User: What surface does this nanobody cover on its target, a TetR/AcrR family transcriptional regulator from Dermacoccaceae?

Target: MRHARQYLAAGTSAAVPDVGVVLVTERTEKGELDSARARLLEAARDAFADKGFFGTTTRDISAAAGMSPAAVYVHHRSKEAMLYEISLTGHRDILQRIRAVPTKDPALALREMVRQFVLSHAEGHTTARVVNYELGALSAEHRAEIDGLRHEIQASFRDLIAAGARAGVFGCDDIGMTANAIMGMGIDVARWYHDPSAGSGRRGGSWSPGQVAEHHARMALHMVSAH

Starting nanobody: QVQLVESGGGLVQAGGSLRLSCAASGSIKDALFAGWYRQAPGKQRELVAAIRSRGSIRYADSVKGRFTLSRDNAKNTVYLQMNSLKPEDTAVYYCNVINEDVYWGQGTQVTVSS

Predicted structure:
């Protein structure tokens, strides 16, 4: 199955084995992650995921990145600015992944869109916890921008399910609620999943990200086929 | 993995009949969707007939009254009886079954001559 890469980027299709998500990623000329900025953002992400936004100080972040406290402000205007950049990048990556799903068959497209969405939340569970559970710490202006991206992601699921219903493939009572349920289950993976390669303890067992994503994709087919 | 094998296509004169069969290598009793699509040259694939998990059967308006979908769970086979065929029914017919995964057949050609 060829389906075709950064929070729901379906980087998918036919001649190459799909080992979950095969991503060919280049750093952009925008240079959003140079070495020092990248280390600070990664440290901030990890700290926010561990202790929450309000439980993390900029000193915590600089120490984890191996830098002086003053170095944080060379690269970022504030702690909130780091949260915003993490959230913006995370949501843009997901939107790109789900828009890249290569098939027009509604059932195959839904399976792949859900698979990519859930893979992003399992493989990137640390980032996913921050971007989904620290939204309240964003400034009003930044929150509004992020809400716009979240709406586009939700619309992608809703519009696909609607297309399948019009084509007679899917039968469900409330397309909007069904889309929200599918997304809600996928987002919650970030809360309970821990990547064994990261050294975190496991909560629900020994499932790989691919196993979780495939199971959720199959569940989504059932949810849209209720009628 | 379920494999789908279509058969029963061919060349037939207008007004004639054909019966398409889609044999599944596994159970289709609890399938969420089992049915037939068709794609004519230069046109988009369209749903012809399907049975969904709750037993409802849907037909495209263009085939109602002429085509009958049935399922034999013991043989894991979906049938499309096509009567009163018209040249516009000419297409490749594809079987599609959805259970916990999505399966497509390779297609069988139906050609209706005038």
């Amino acid at each position: 199955m060829r389906h075709a890469r950064q929070y729901l980027a379906a980087g998918t299709s036919a001649a190459v084995p799909d080992v979950g998500v095969v991503l060919v990623t280049e750093r952009t000329e925008k240079g959003e992650l140079d070495s020092a900025r990248a280390r600070l953002l990664e440290a901030a992400r990890d700290a926010f995921a561990d202790k929450g936004f309000f439980g993390t100080t900029t000193r915590d972040i600089s120490a984890a990145a191996g830098m002086s406290p003053a170095a944080v402000y060379v690269h970022h205007r504030s702690k909130e600015a780091m949260l915003y950049e993490i959230s913006l990048t995370g949501h843009r990556d997901i939107l790109q992944r789900i828009r890249a799903v290569p098939t027009k068959d509604p059932a195959l497209a839904l399976r792949e869109m859900v698979r990519q969405f859930v893979l992003s939340h399992a493989e990137g569970h640390t980032t996913a916890r921050v971007v989904n559970y620290e939204l309240g710490a964003l400034s009003a202006e930044h929150r509004a921008e992020i809400d716009g991206l979240r709406h586009e992601i939700q619309a992608s699921f809703r519009d696909l399910i609607a297309a399948g219903a019009r084509a007679g493939v899917f039968g469900c009572d409330d397309i909007g609620m069904t889309a929200n349920a599918i997304m809600g289950m996928g987002i919650d993976v970030a809360r309970w999943y821990h990547d064994p390669s990261a050294g975190s303890g496991r909560r629900g067992g020994s499932w790989s990200p691919g196993q979780v994503a495939e199971h959720h994709a199959r569940m989504a087919l059932h949810m849209v086929s209720a009628h | 993995q379920v494999q789908l094998v279509e058969s029963g296509g061919g060349l037939v004169q207008a007004g004639g009949s054909l019966r398409l069969s889609c044999a599944a290598s596994g159970s289709i009793k609890d399938a969420l969707f089992a049915g037939w699509y068709r794609q004519a040259p230069g046109k988009q694939r369209e749903l012809v007939a399907a049975i969904r998990s709750r037993g409802s059967i849907r037909y495209a308006d263009s085939v109602k009254g002429r085509f009958t979908l049935s399922r034999d769970n013991a043989k894991n086979t979906v049938y499309l009886q096509m009567n009163s065929l018209k040249p516009e029914d000419t297409a490749v017919y594809y079987c599609n079954v959805i259970n916990e995964d999505v399966y497509w057949g390779q297609g069988t050609q139906v050609t209706v001559s005038s």

Expert: The modelled site spans several helices, their adjoining loops and the target's C-terminal tail. All structures and binding effects described here come from computer prediction, not from experiments. Residues are numbered sequentially along each chain, without an antibody numbering scheme. Each design is built on and compared with the best so far, called the reference.

User: What does R52S do in the binder's CDR2?

Expert: The starting design has no reliable placement on the target, so R52 has no assignable partners. Predicted affinity decreases, and the start remains the reference. The serine design cannot be placed either, leaving no contacts to explain the drop.

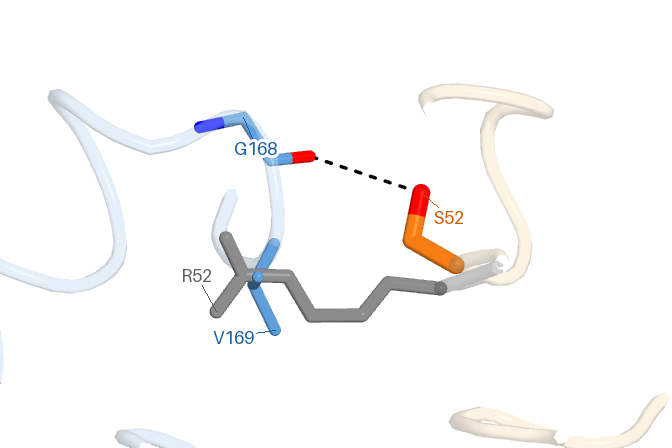
R52S near target G168 and V169, with the old binder laid onto the new pose, the old side chain gray, the new one orange and target residues blue. Throughout, dashed lines are the polar contacts of just the one model drawn; the text goes by what most predictions agree on, which may be fewer bonds.

User: And S53R, next door?

Expert: The partners of S53 are likewise unknown. This design scores above the start and becomes the reference. The binder now takes a defined position, with R53 grazing target H222, S225 and A226. Arginine's reach may help it engage the end of that helix and the tail.

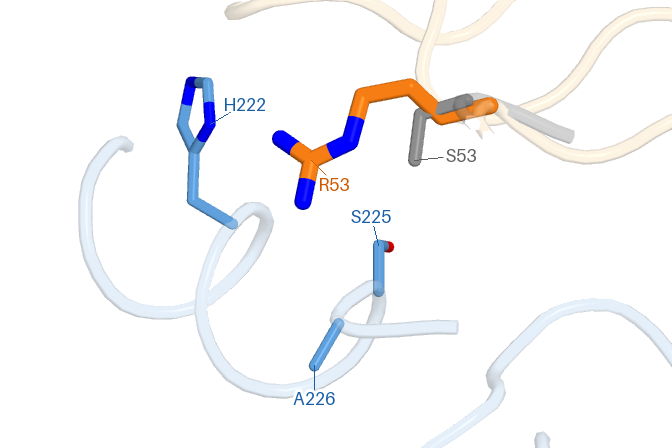
S53R beside target H222, S225 and A226.

User: What about L32I in CDR1 together with R52K?

Expert: Binder L32 rests against target L221, H222 and S225, while R52 hydrogen-bonds to the target backbone at G168 and H227. Predicted affinity decreases sharply, so both are retained. The variant has no dependable pose. Isoleucine branches nearer the backbone and lysine lacks arginine's flat, hydrogen-bonding head, so either conservative substitution could spoil the fit.

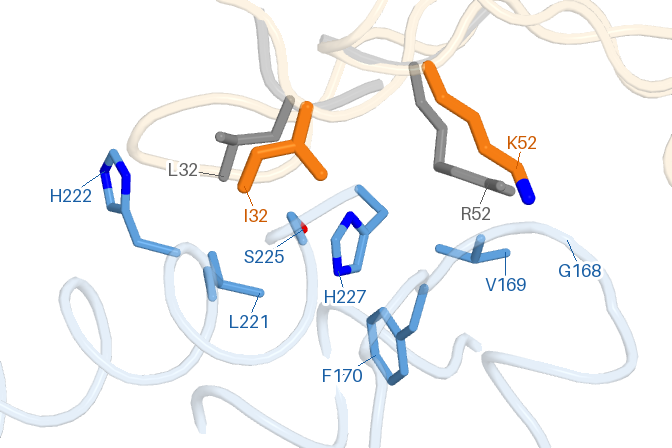
L32I and R52K overlaid on the earlier pose, near target G168, L221, H222, S225 and H227.

User: How does R53T fare?

Expert: R53 has only light contact with target H222, S225 and A226. With threonine, the design scores far below the reference and loses its defined placement. Like serine, threonine is probably too short to reach across.

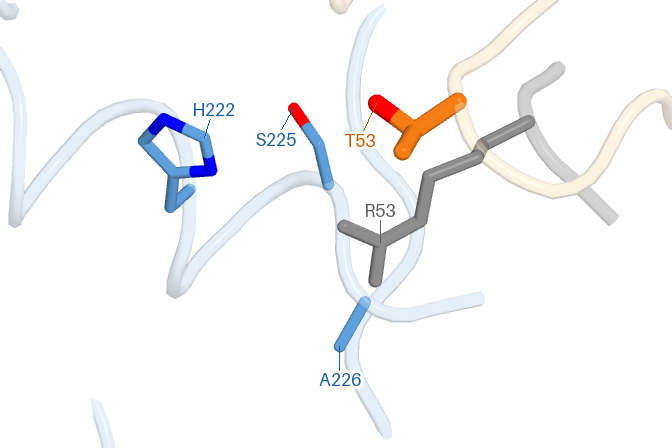
R53T beside target H222, S225 and A226.

User: What happens with E100D in CDR3?

Expert: E100 lies against target R218. Predicted affinity increases, and D100 is carried forward. It still meets R218, and adds a hydrogen bond to target H222 and another from its own backbone to target R111. The charge is unchanged, so the shorter side chain probably lets the loop sit more snugly.

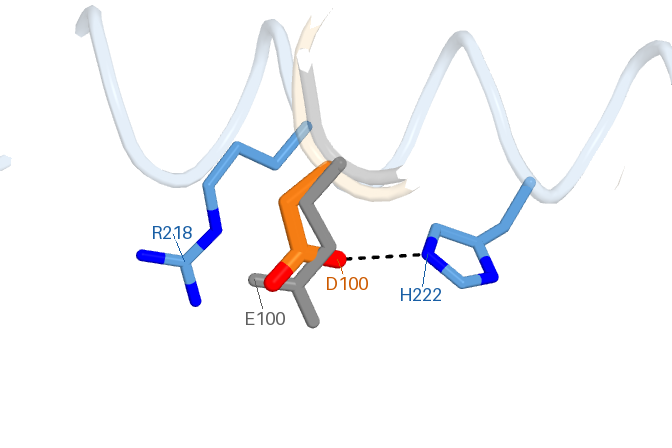
E100D with target R218 and H222.

User: And reversing a charge with R54E?

Expert: Binder R54 hydrogen-bonds to the backbone of target A226 and leans on H227. The design scores far below the reference, so arginine stays. E54 only brushes H227, and binder D100 loses its backbone bond to target R111. Glutamate cannot donate a hydrogen bond to a carbonyl, which may loosen the tail contact and shift the binder.

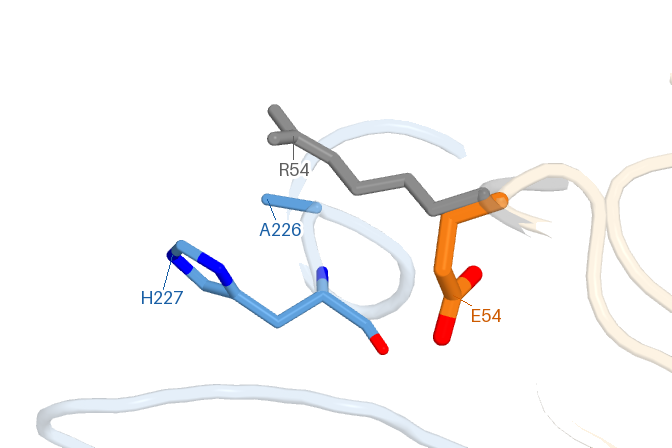
R54E with target A226 and H227.

User: What if R53S is combined with R58E?

Expert: Here R53 skims target H222 and S225, and R58 lies over target G168. There is a large decrease in predicted affinity, and neither substitution is kept. No reliable pose remains. Serine already scores below arginine at position 53, so the cost of R58E itself is unknown.

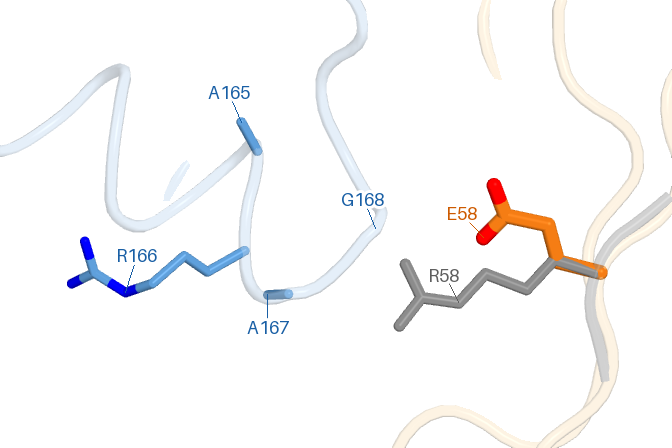
R58E overlaid on the earlier pose, near target A165, R166, A167 and G168.

User: How about L32W with V102K?

Expert: Binder L32 sits against target L221, H222 and S225, and V102 against target A107 and L108. The pair scores far below the reference and is dropped. The binder has no settled position. Tryptophan may crowd its site, or lysine may bring charge onto a nonpolar patch, but their effects cannot be separated.

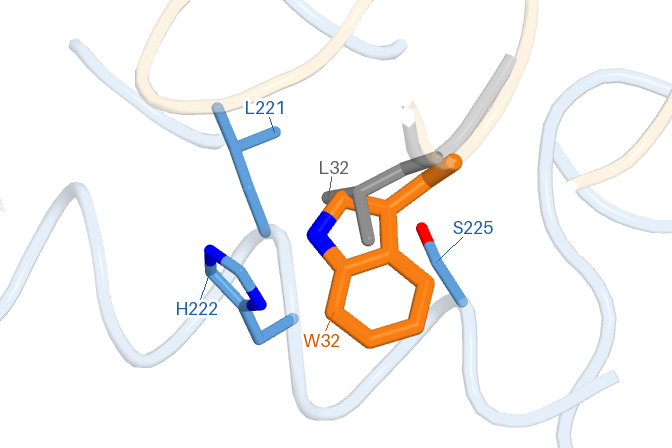
L32W overlaid on the earlier pose, near target L221, H222 and S225.

User: What does A34L do in CDR1?

Expert: A34 has no consistent contact with the target. Predicted affinity increases, making this the reference. L34 has no consistent partner there either, and binder R52 loses its bond to the backbone of target H227, so the contacts do not explain the gain. Leucine might support the loops by filling space within the nanobody.

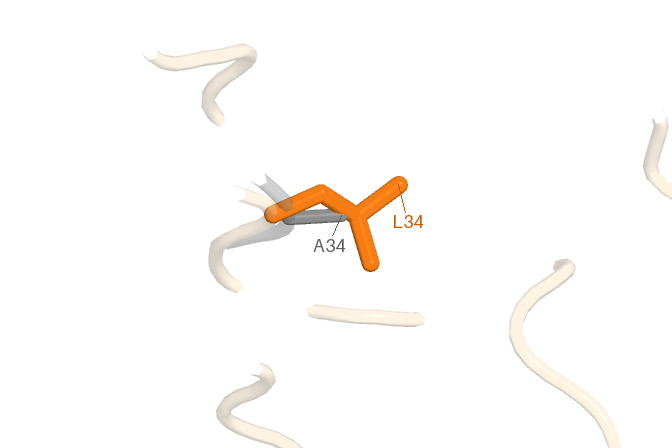
A34L, with no target residue close enough to draw.

User: And its neighbour, F33R?

Expert: F33 presses against target V169. The arginine design falls far below the reference, so phenylalanine stays. The complex is no longer predicted with confidence, plausibly because a flexible, charged side chain is a poor replacement for an aromatic ring against valine.

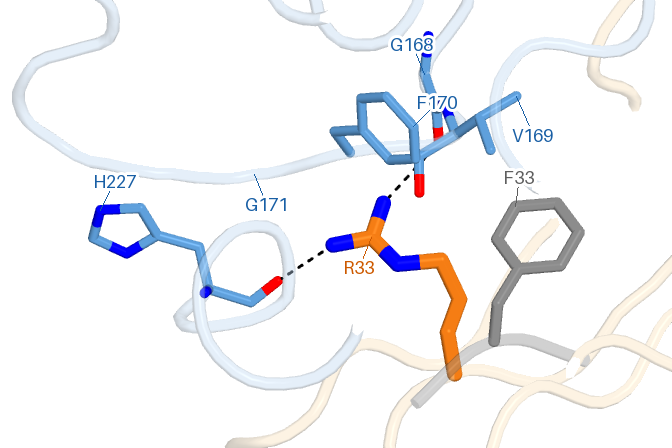
F33R near target G168, V169, F170, G171 and H227.

User: What comes of Y103K in CDR3?

Expert: Y103 makes no lasting target contact. Predicted affinity is essentially unchanged, and the reference keeps tyrosine. K103 also finds no regular partner, while binder D101 stops resting on target R111. The side chain at 103 appears to contribute little directly.

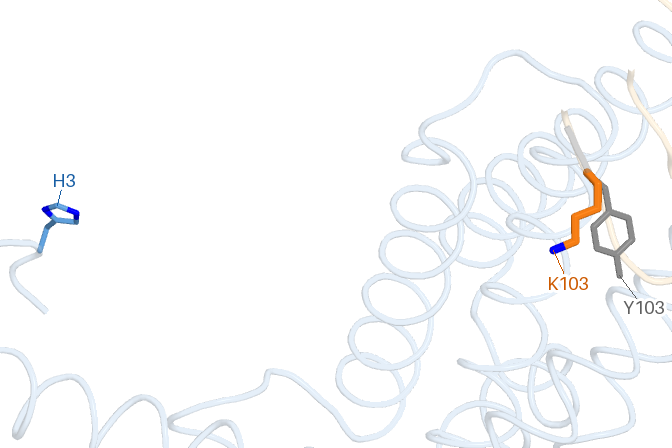
Y103K with target H3.

User: How does R53F compare?

Expert: In the current reference, R53 hydrogen-bonds to the backbone of target S225. Predicted affinity decreases steeply, and arginine is retained. The variant cannot be placed reliably. Taken with serine and threonine, this suggests that the position needs both reach and a hydrogen-bond donor.

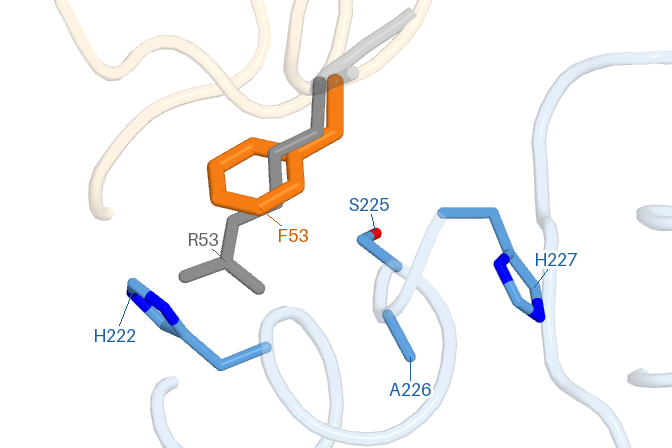
R53F overlaid on the earlier pose, near target H222, S225, A226 and H227.

User: What about D100G with Y103F?

Expert: D100 touches target R218 and hydrogen-bonds to H222, while Y103 has no stable partner. This design scores above the reference and replaces it. G100 makes a backbone hydrogen bond to target R111, and binder R53 gains one to the backbone of target H222. Packing is lost between binder I98 and target L221, and between binder D101 and target R111. F103 still has no steady contact. Glycine may let the loop settle better, extending the trend toward smaller residues at 100, but neither substitution is tested alone.

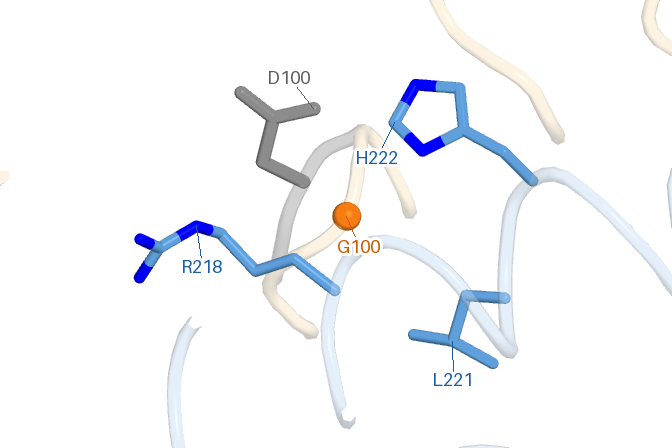
D100G with target R218, L221 and H222.

User: And N99Q with V102D?

Expert: Binder N99 just reaches target H222, and V102 nestles against target A107, L108 and R111. Predicted affinity decreases greatly, so the reference stands. No trustworthy pose emerges. As with V102K, charge on the nonpolar patch is a likely cause, though both designs carry another substitution.

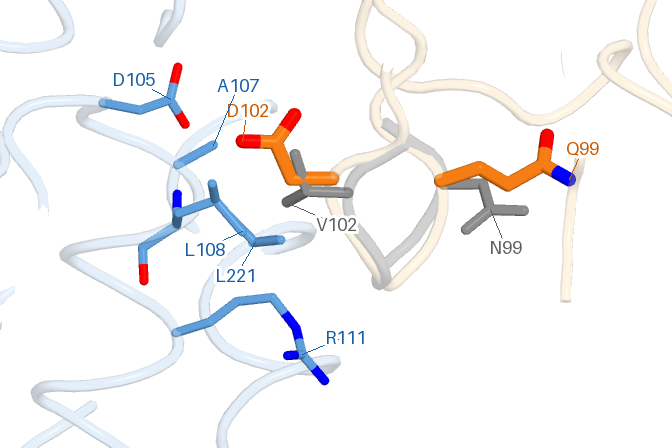
V102D and N99Q overlaid on the earlier pose, near target D105, A107, L108, R111 and L221.

User: Which design is best overall?

Expert: The one carrying A34L, S53R, E100G (by way of aspartate) and Y103F. It scores far above the start, and its interface is predicted with confidence.

Its sequence: QVQLVESGGGLVQAGGSLRLSCAASGSIKDALFLGWYRQAPGKQRELVAAIRRRGSIRYADSVKGRFTLSRDNAKNTVYLQMNSLKPEDTAVYYCNVINGDVFWGQGTQVTVSS

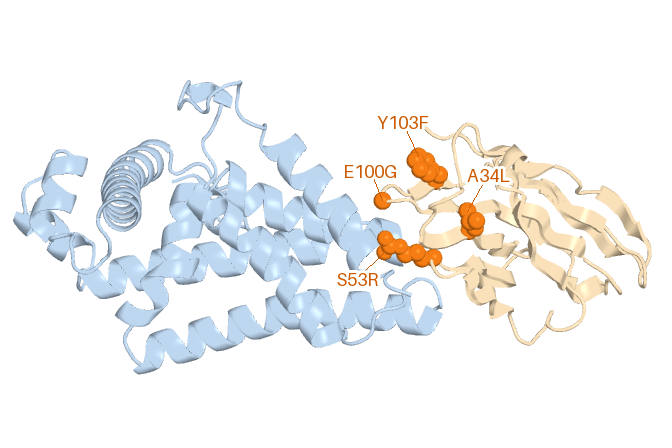
The whole final complex, with the target pale blue, the binder pale orange and side chains that differ from the start as orange spheres.

User: So what does this target want from a binder?

Expert: The predictions favor arginines in CDR2, where the target offers exposed backbone. In the best design, binder R52 and R53 hydrogen-bond to the backbone of target F170 and H222 respectively. Binder R52 and R54 lie against target H227, and binder R58 against target G168.

They also favor well-fitted nonpolar side chains: binder L32 on target L221, H222 and S225, binder F33 on target V169, and binder V102 on target A107 and L108. Binder I98 and the framework residues L47 and W104 meet target A107, G168 and D105 respectively. Binder D101 forms a salt bridge with target R111, although it sits near the like charge of target E214. No substitution tests I98, L47, W104 or D101.

Leucine is favored at binder position 34, and probably a small residue at 100, while 103 seems tolerant. The predictions argue against replacing the arginines at 52 and 53, making 54 acidic or putting arginine at 33. Less certainly, since the evidence comes from paired substitutions, they also argue against reshaping L32, making 58 acidic or placing a charge at 102.